Interface changes in a nanobody against an HTH cro/C1-type domain-containing protein

Target, an HTH cro/C1-type domain-containing protein: MNVPTDIQIINDAEGNPAFVVIPYSQYVAQKLEPELIPHEVVSRIVNGATPIRAWREHLNLTQDDVAKRLGISQPAFAQQESVAKPRRATREKIAAAFGIHADQLEL

Starting nanobody: EVQLVESGGGLVQPGGSLRLSCAASRFTGRIKWMYWVRQAPGKGLEWVSEIKWDGSTIKYPDSVKGRFTISRDNAKNTLYLQMNSLRPEDTAVYYCAANVVYYDSSGRRRQKIYRGQGTLVTVSS

Predicted starting complex, target first:
């Protein structure tokens, strides 16, 4: 079991998670720097990458890796990745493939 | 919605200096990072400098390191770029950009990148 050393979960009477315990310093850090999107991703976008490409590179995924997750061809994904402002439907599908929220692709 | 307005561009001879300003207004959130990027004629964007909101991290590419200095006046919400020892290859439109975190009307945390309209710097003998 690979449990983070500073996180505990407290279950209810039915065995479902009810509470999460974190160190106060970790809680304060989250409040003081509530970053949804890693700086590395933002920097890539500021330098001209599309949001989808910036995230893909940050996650160390190839275009083929993402295309396989989406069930589409690599050229089809490359086309979608090249769009500077992808539509909501596209953002939702690709965000799911990245394991992020669609709002994190709307910059 | 944050508004960024650049100023201070102009024509300067090689070896000269310019100081660019970027005034940030209409804050609805918290600025996390600010950036200078530039676009030379017929070229893509090139990162010039970045600074974390609290000033703790400042970075430059080798092409400008030692010649350019980014700074921020927190009281005025203004970003600066001091450019010294200017060269003809520094000719570009310079843009200020900001990485802003805010809460939308549903209370969800959001993040947005803003970029100004740019200011032209021409370095020419």
């Amino acid at each position: 079991m690979n449990v983070p050393t500073d996180i505990q979960i407290i279950n209810d009477a039915e065995g479902n998670p009810a509470f999460v315990v974190i160190p106060y310093s970790q809680y304060v850090a989250q409040k003081l720097e509530p970053e949804l999107i890693p700086h590395e991703v933002v920097s890539r976008i500021v330098n001209g990458a599309t949001p989808i490409r910036a995230w893909r590179e940050h996650l160390n995924l190839t275009q083929d890796d993402v295309a396989k997750r989406l069930g589409i061809s690599q050229p089809a994904f490359a086309q979608q990745e090249s769009v500077a402002k992808p539509r909501r439907a596209t953002r939702e599908k690709i965000a799911a493939a990245f394991g992020i929220h669609a709002d994190q692709l709307e910059l | 919605e944050v508004q960024l307005v650049e100023s201070g561009g102009g024509l300067v001879q090689p070896g000269g200096s310019l100081r660019l300003s970027c005034a940030a207004s209409r804050f609805t959130g918290r600025i996390k990072w600010m950036y200078w990027v530039r676009q030379a004629p017929g070229k893509g964007l090139e990162w010039v400098s970045e600074i974390k909101w609290d000033g703790s991290t400042i970075k430059y590419p080798d092409s400008v390191k030692g010649r350019f200095t980014i700074s921020r006046d927190n009281a005025k919400n203004t970003l600066y770029l001091q450019m010294n020892s200017l060269r003809p290859e520094d000719t570009a439109v310079y843009y200020c950009a900001a990485n802003v975190v805010y809460y939308d009307s549903s209370g969800r945390r959001r993040q947005k990148i803003y970029r100004g309209q740019g200011t032209l710097v021409t370095v020419s003998s």

The site combined a hydrophobic patch (target L36, I37, V42, I45, V46 and L107) with target H39 and the acidic D103 and E106. Binder W33, Y35 and E50 hydrogen-bonded to H39, while CDR3 reached the patch and both acids. Numbering is sequential along each chain, and all changes were made in the binder. Structures and binding outcomes alike were computed, and none was tested experimentally.

The first candidate combined R30Y and W33F in CDR1 with E50D in CDR2, and the predicted effect on binding was neutral. F33 still lay against target H39 but could not hydrogen-bond to it, and the shorter D50 kept its bond to H39 while losing target S43. Position 30 made no stable contact either way. The starting sequence remained the working design.

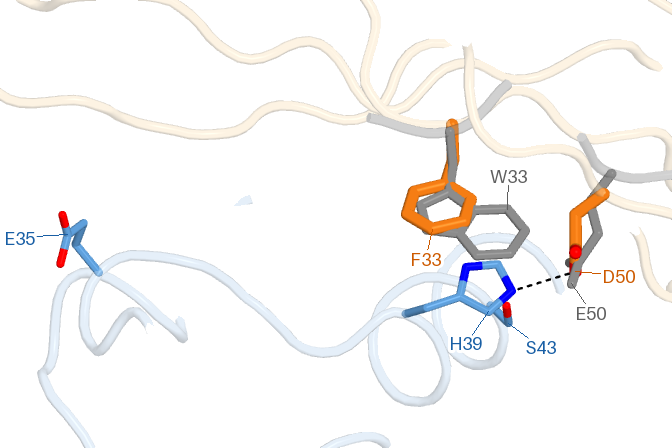
W33F and E50D near target H39 and S43, with old side chains gray, new ones orange and target residues blue. The close-ups each come from a single predicted structure, whose polar contacts are dashed; some don't hold up in repeat predictions, and the text doesn't count them.

The N99F variant, in CDR3, showed essentially unchanged modeled binding. Although the pose shifted, the ring met only target V42, as asparagine had. The change was not kept.

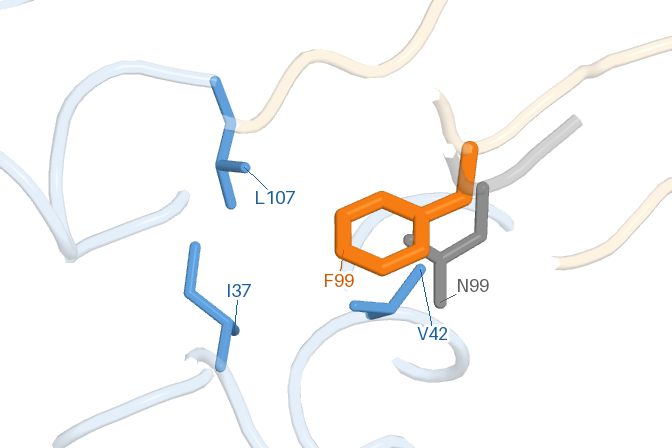
N99F near target I37, V42 and L107.

In silico, the affinity of the Y35R/R109N variant declined sharply relative to the working design. Y35 in CDR1 had covered target H39, V42 and V46, and R109 in CDR3 had touched target P34 and L36. No reliable pose emerged, so the cost of placing a charge against the valines is only a possible explanation. Both changes were dropped.

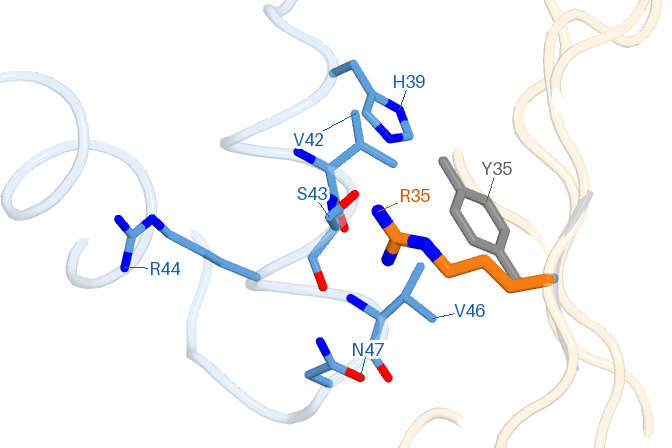
Y35R, laid onto the earlier pose, near target H39, V42 and V46.

Variant Y35W behaved as an improved binder in the model. Tryptophan gave up the hydrogen bond to target H39 but still covered H39, V42 and V46, and its broader ring may have suited this largely nonpolar surface. The pose shifted, letting binder Y103 bond to target Q30. This became the working design.

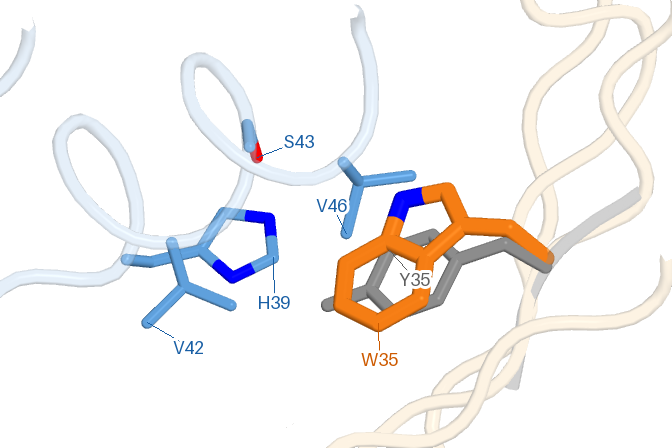
Y35W near target H39, V42 and V46, with the old binder laid onto the new pose.

With K32Y in CDR1 and N99Y and R109L in CDR3, the modeled complex seemed more tightly bound. Y32 reached target L36, where lysine had made no lasting contact. Y99 kept target V42 and added a hydrogen bond to the I37 backbone, while position 109 moved from target L36 to L32. The shifted pose also brought bonds from binder Q111 and K112 to the target backbone. All three changes were carried forward, their separate contributions unresolved.

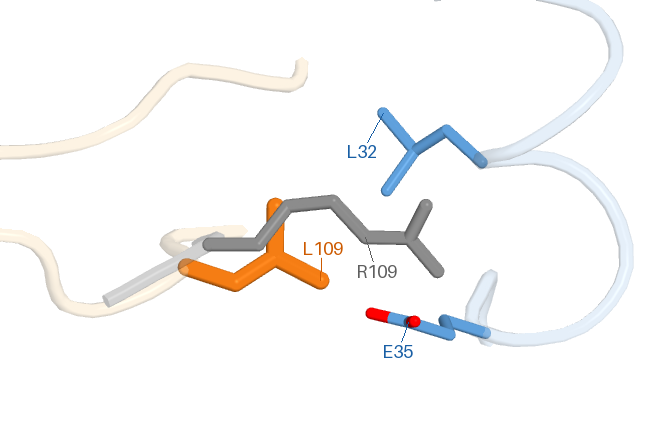
R109L near target L32 and E35, with the old binder laid onto the new pose.

The computed effect of R30S on binding was neutral. Arginine had only grazed target S25, so little was lost when serine made no contact. R30 stayed.

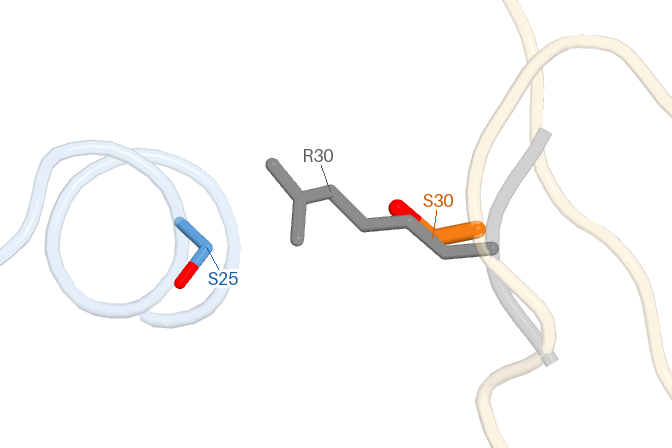
R30S near target S25.

The W35Y reversion showed about the same predicted binding. Tyrosine covered target V42 and V46 and regained its bond to H39, while binder E50 lost its own. Tryptophan's earlier advantage thus appeared to depend on its surroundings. W35 was retained.

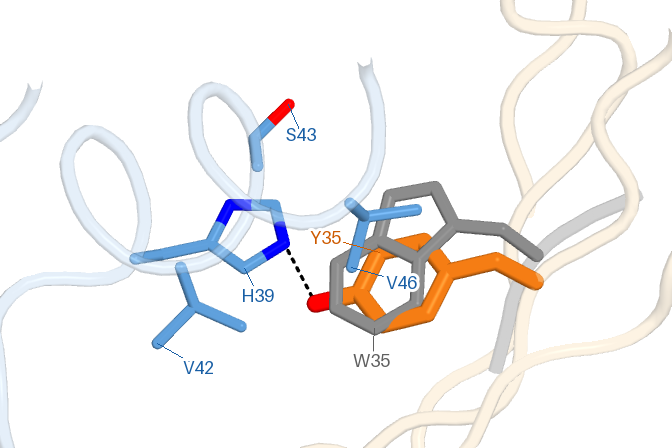
W35Y near target H39, V42 and V46.

In silico, the W35S variant's affinity declined. Serine lost target V42 and scarcely reached V46, and binder I113 parted from target V46 and L107. A large ring at position 35 probably both covered the valines and supported nearby packing. The change was discarded.

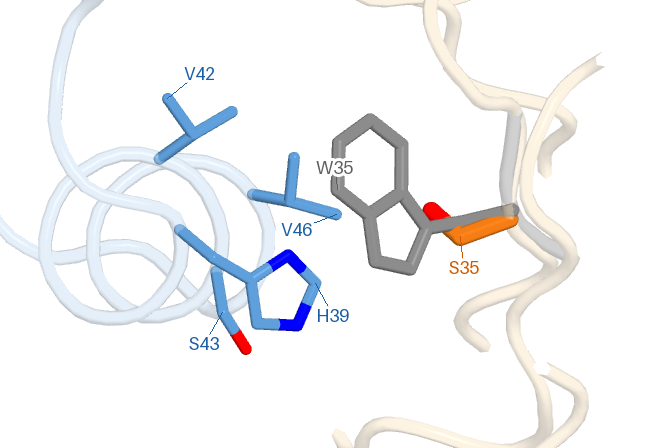
W35S near target H39, V42 and V46.

Variant R108Q/I113L, in CDR3, was predicted to be a compromised binder. Uncharged Q108 lost the salt bridge to target D103. Leucine, branched differently from isoleucine, kept target I45 and V46 but lost V42 and L107. Either loss could have mattered, and neither change was kept.

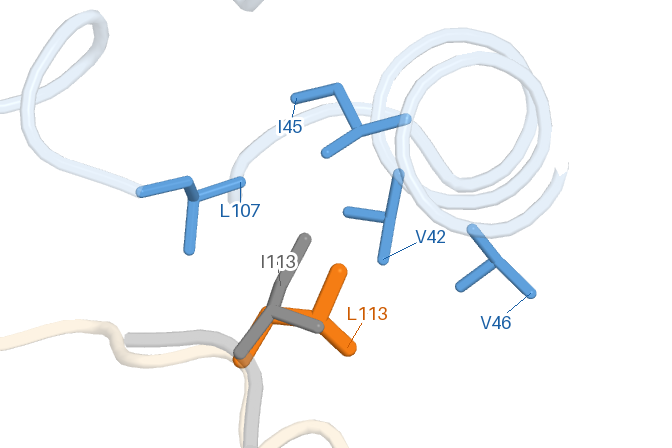
I113L near target V42, I45, V46 and L107.

With R30I and Y99W, the complex seemed more tightly bound in the model. I30 rested on target V28, replacing arginine's marginal contact with S25. W99 surrendered the bond to the target I37 backbone but spread from V42 onto L36 and H39, and binder Y32 gained a bond to target E33. Wider nonpolar coverage plausibly explained the gain. Both changes entered the working design.

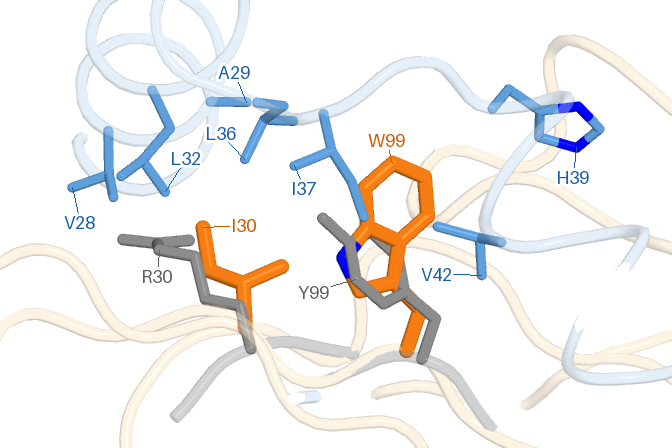
Y99W and R30I near target V28, L36, H39 and V42.

The predicted effect of W99L was neutral. Leucine held target V42 but lost L36 and H39. New contacts from binder I30 and Y32 to target A29 may have compensated. W99 stayed.

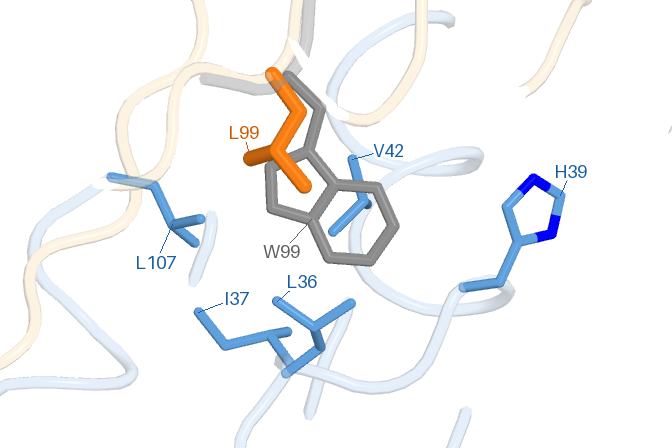
W99L near target L36, H39 and V42.

The I30V/R108K/Q111L variant showed much poorer computed binding. V30 still touched target V28, and K108 preserved the salt bridge to target D103. In CDR3, L111 lay against target L32 and I37 but lacked the amide that had bonded to the I37 backbone. That loss was the likeliest cause, though it was not isolated. The candidate was set aside.

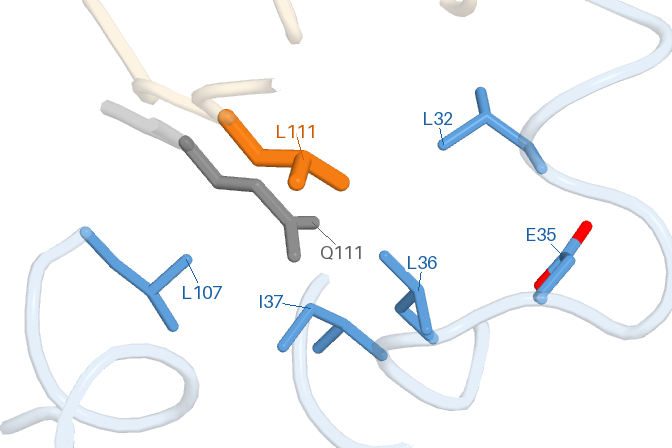
Q111L near target L32, L36 and I37.

In silico, affinity fell steeply for the CDR3 variant A97G/R108K/Q111N. Glycine lost alanine's contact with target V46, while K108 again paired with target D103. Asparagine, one carbon shorter than glutamine, only brushed target L36 and I37 and missed the backbone bond. This again implicated Q111, although both candidates also shared R108K. None of the changes was kept.

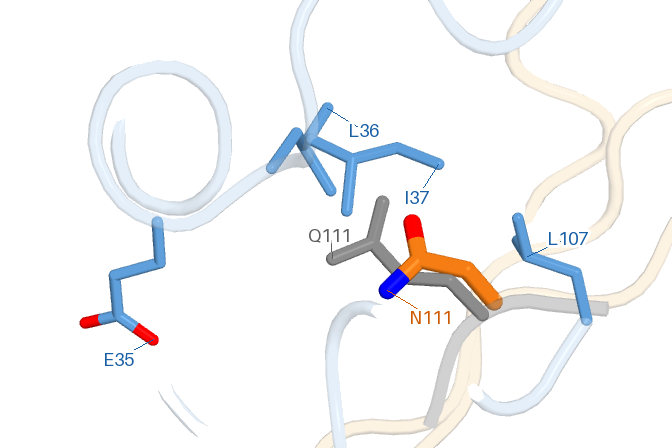
Q111N near target L36, I37 and L107.

Variant Y32T/Y103L/I113V behaved as a weaker binder in the model. T32 lost the ring's contacts with target E33 and L36. The smaller V113 retained only target I45, losing V42 and both the packing and the backbone bond with L107. In CDR3, L103 still met target L32, making the other two changes likelier causes. The working design stood.

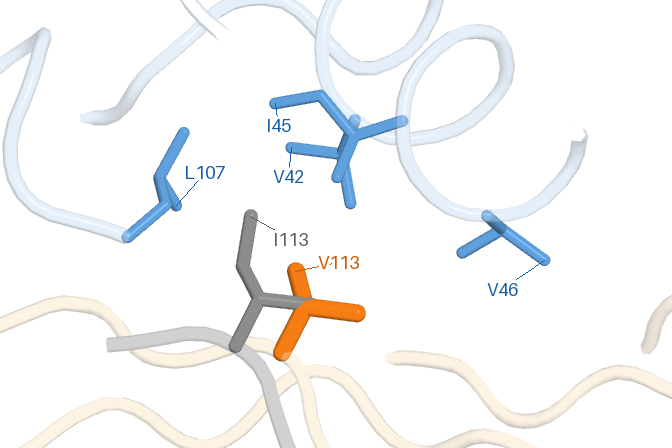
I113V near target V42, I45 and L107.

With W99Y and K112R in CDR3, the modeled complex seemed just as tightly bound. Tyrosine traded contacts with target L36 and H39 for the I37 backbone bond. R112, also positive, reproduced lysine's salt bridge and backbone bond to target E106. Neither change was adopted.

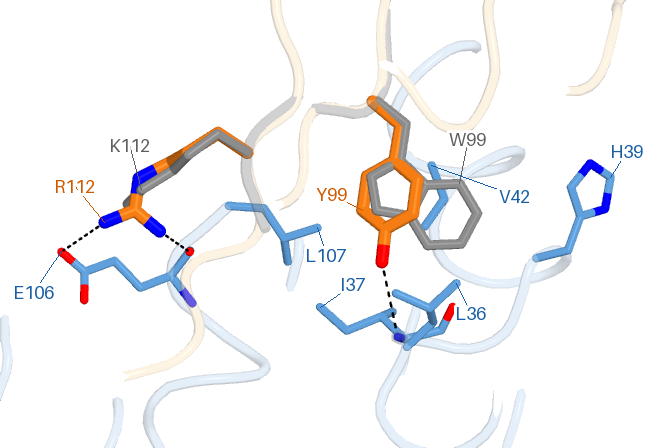
W99Y and K112R near target I37, V42, E106 and L107.

The predicted effect of I30P with I113W was detrimental. Proline left target V28 and only skimmed Y24. W113 touched target I45 and L107 but lost V42 and the backbone pairing with L107, suggesting that the bulky ring fitted poorly. Both were dropped.

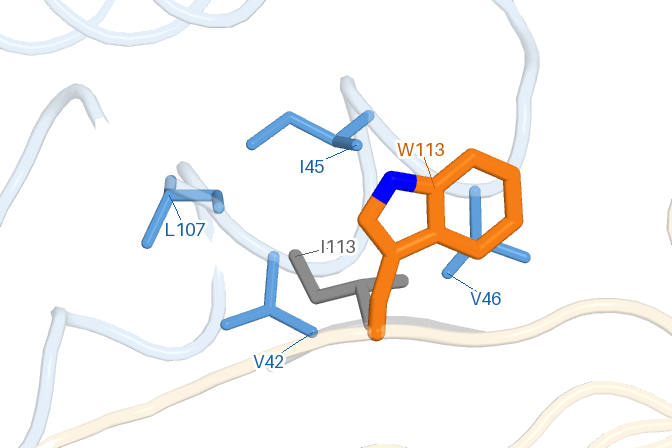
I113W near target V42, I45 and L107.

The W35L/W53S variant showed far poorer modeled binding. L35 no longer engaged target H39, V42 or V46, and S53 in CDR2 lost target S25, Q26 and A29. Removing two large rings apparently uncovered two helical surfaces at once. The candidate was not retained.

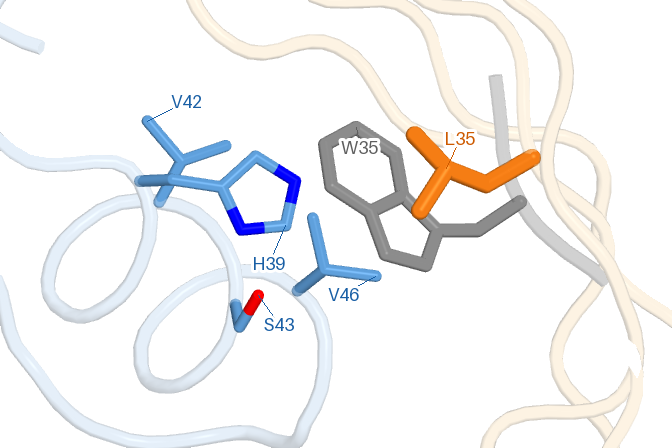
W35L near target H39, V42 and V46.

The best design carried R30I, K32Y, Y35W, N99W and R109L. It had a confidently modeled interface and was predicted to bind far better than the starting nanobody.

Final sequence: EVQLVESGGGLVQPGGSLRLSCAASRFTGIIYWMWWVRQAPGKGLEWVSEIKWDGSTIKYPDSVKGRFTISRDNAKNTLYLQMNSLRPEDTAVYYCAAWVVYYDSSGRLRQKIYRGQGTLVTVSS

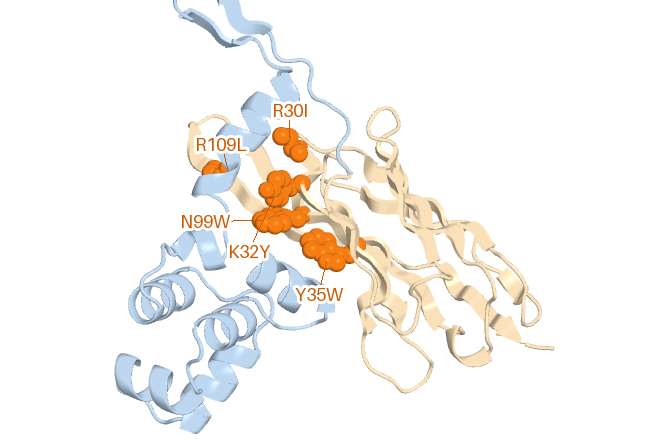
The final complex, with the target pale blue, the binder pale orange and side chains that differ from the start as orange spheres.

Overall, the predictions favored broad hydrophobic coverage secured by bonds to the target backbone. Over target V42 and V46, they favored tryptophan or tyrosine at binder position 35. They also supported glutamine at 111 to reach the target I37 backbone and isoleucine at 113 against target V42, I45 and L107, although these two were only changed alongside others. Similarly combined evidence supported aromatics at binder 32 and 53, aliphatic residues at 30 and 109, and positive charges facing target D103 and E106. Binder position 99 was more tolerant, accepting tryptophan, tyrosine or leucine. The predictions argued against losing the ring at 35, shortening Q111 or removing its amide, and altering the size or branching of I113.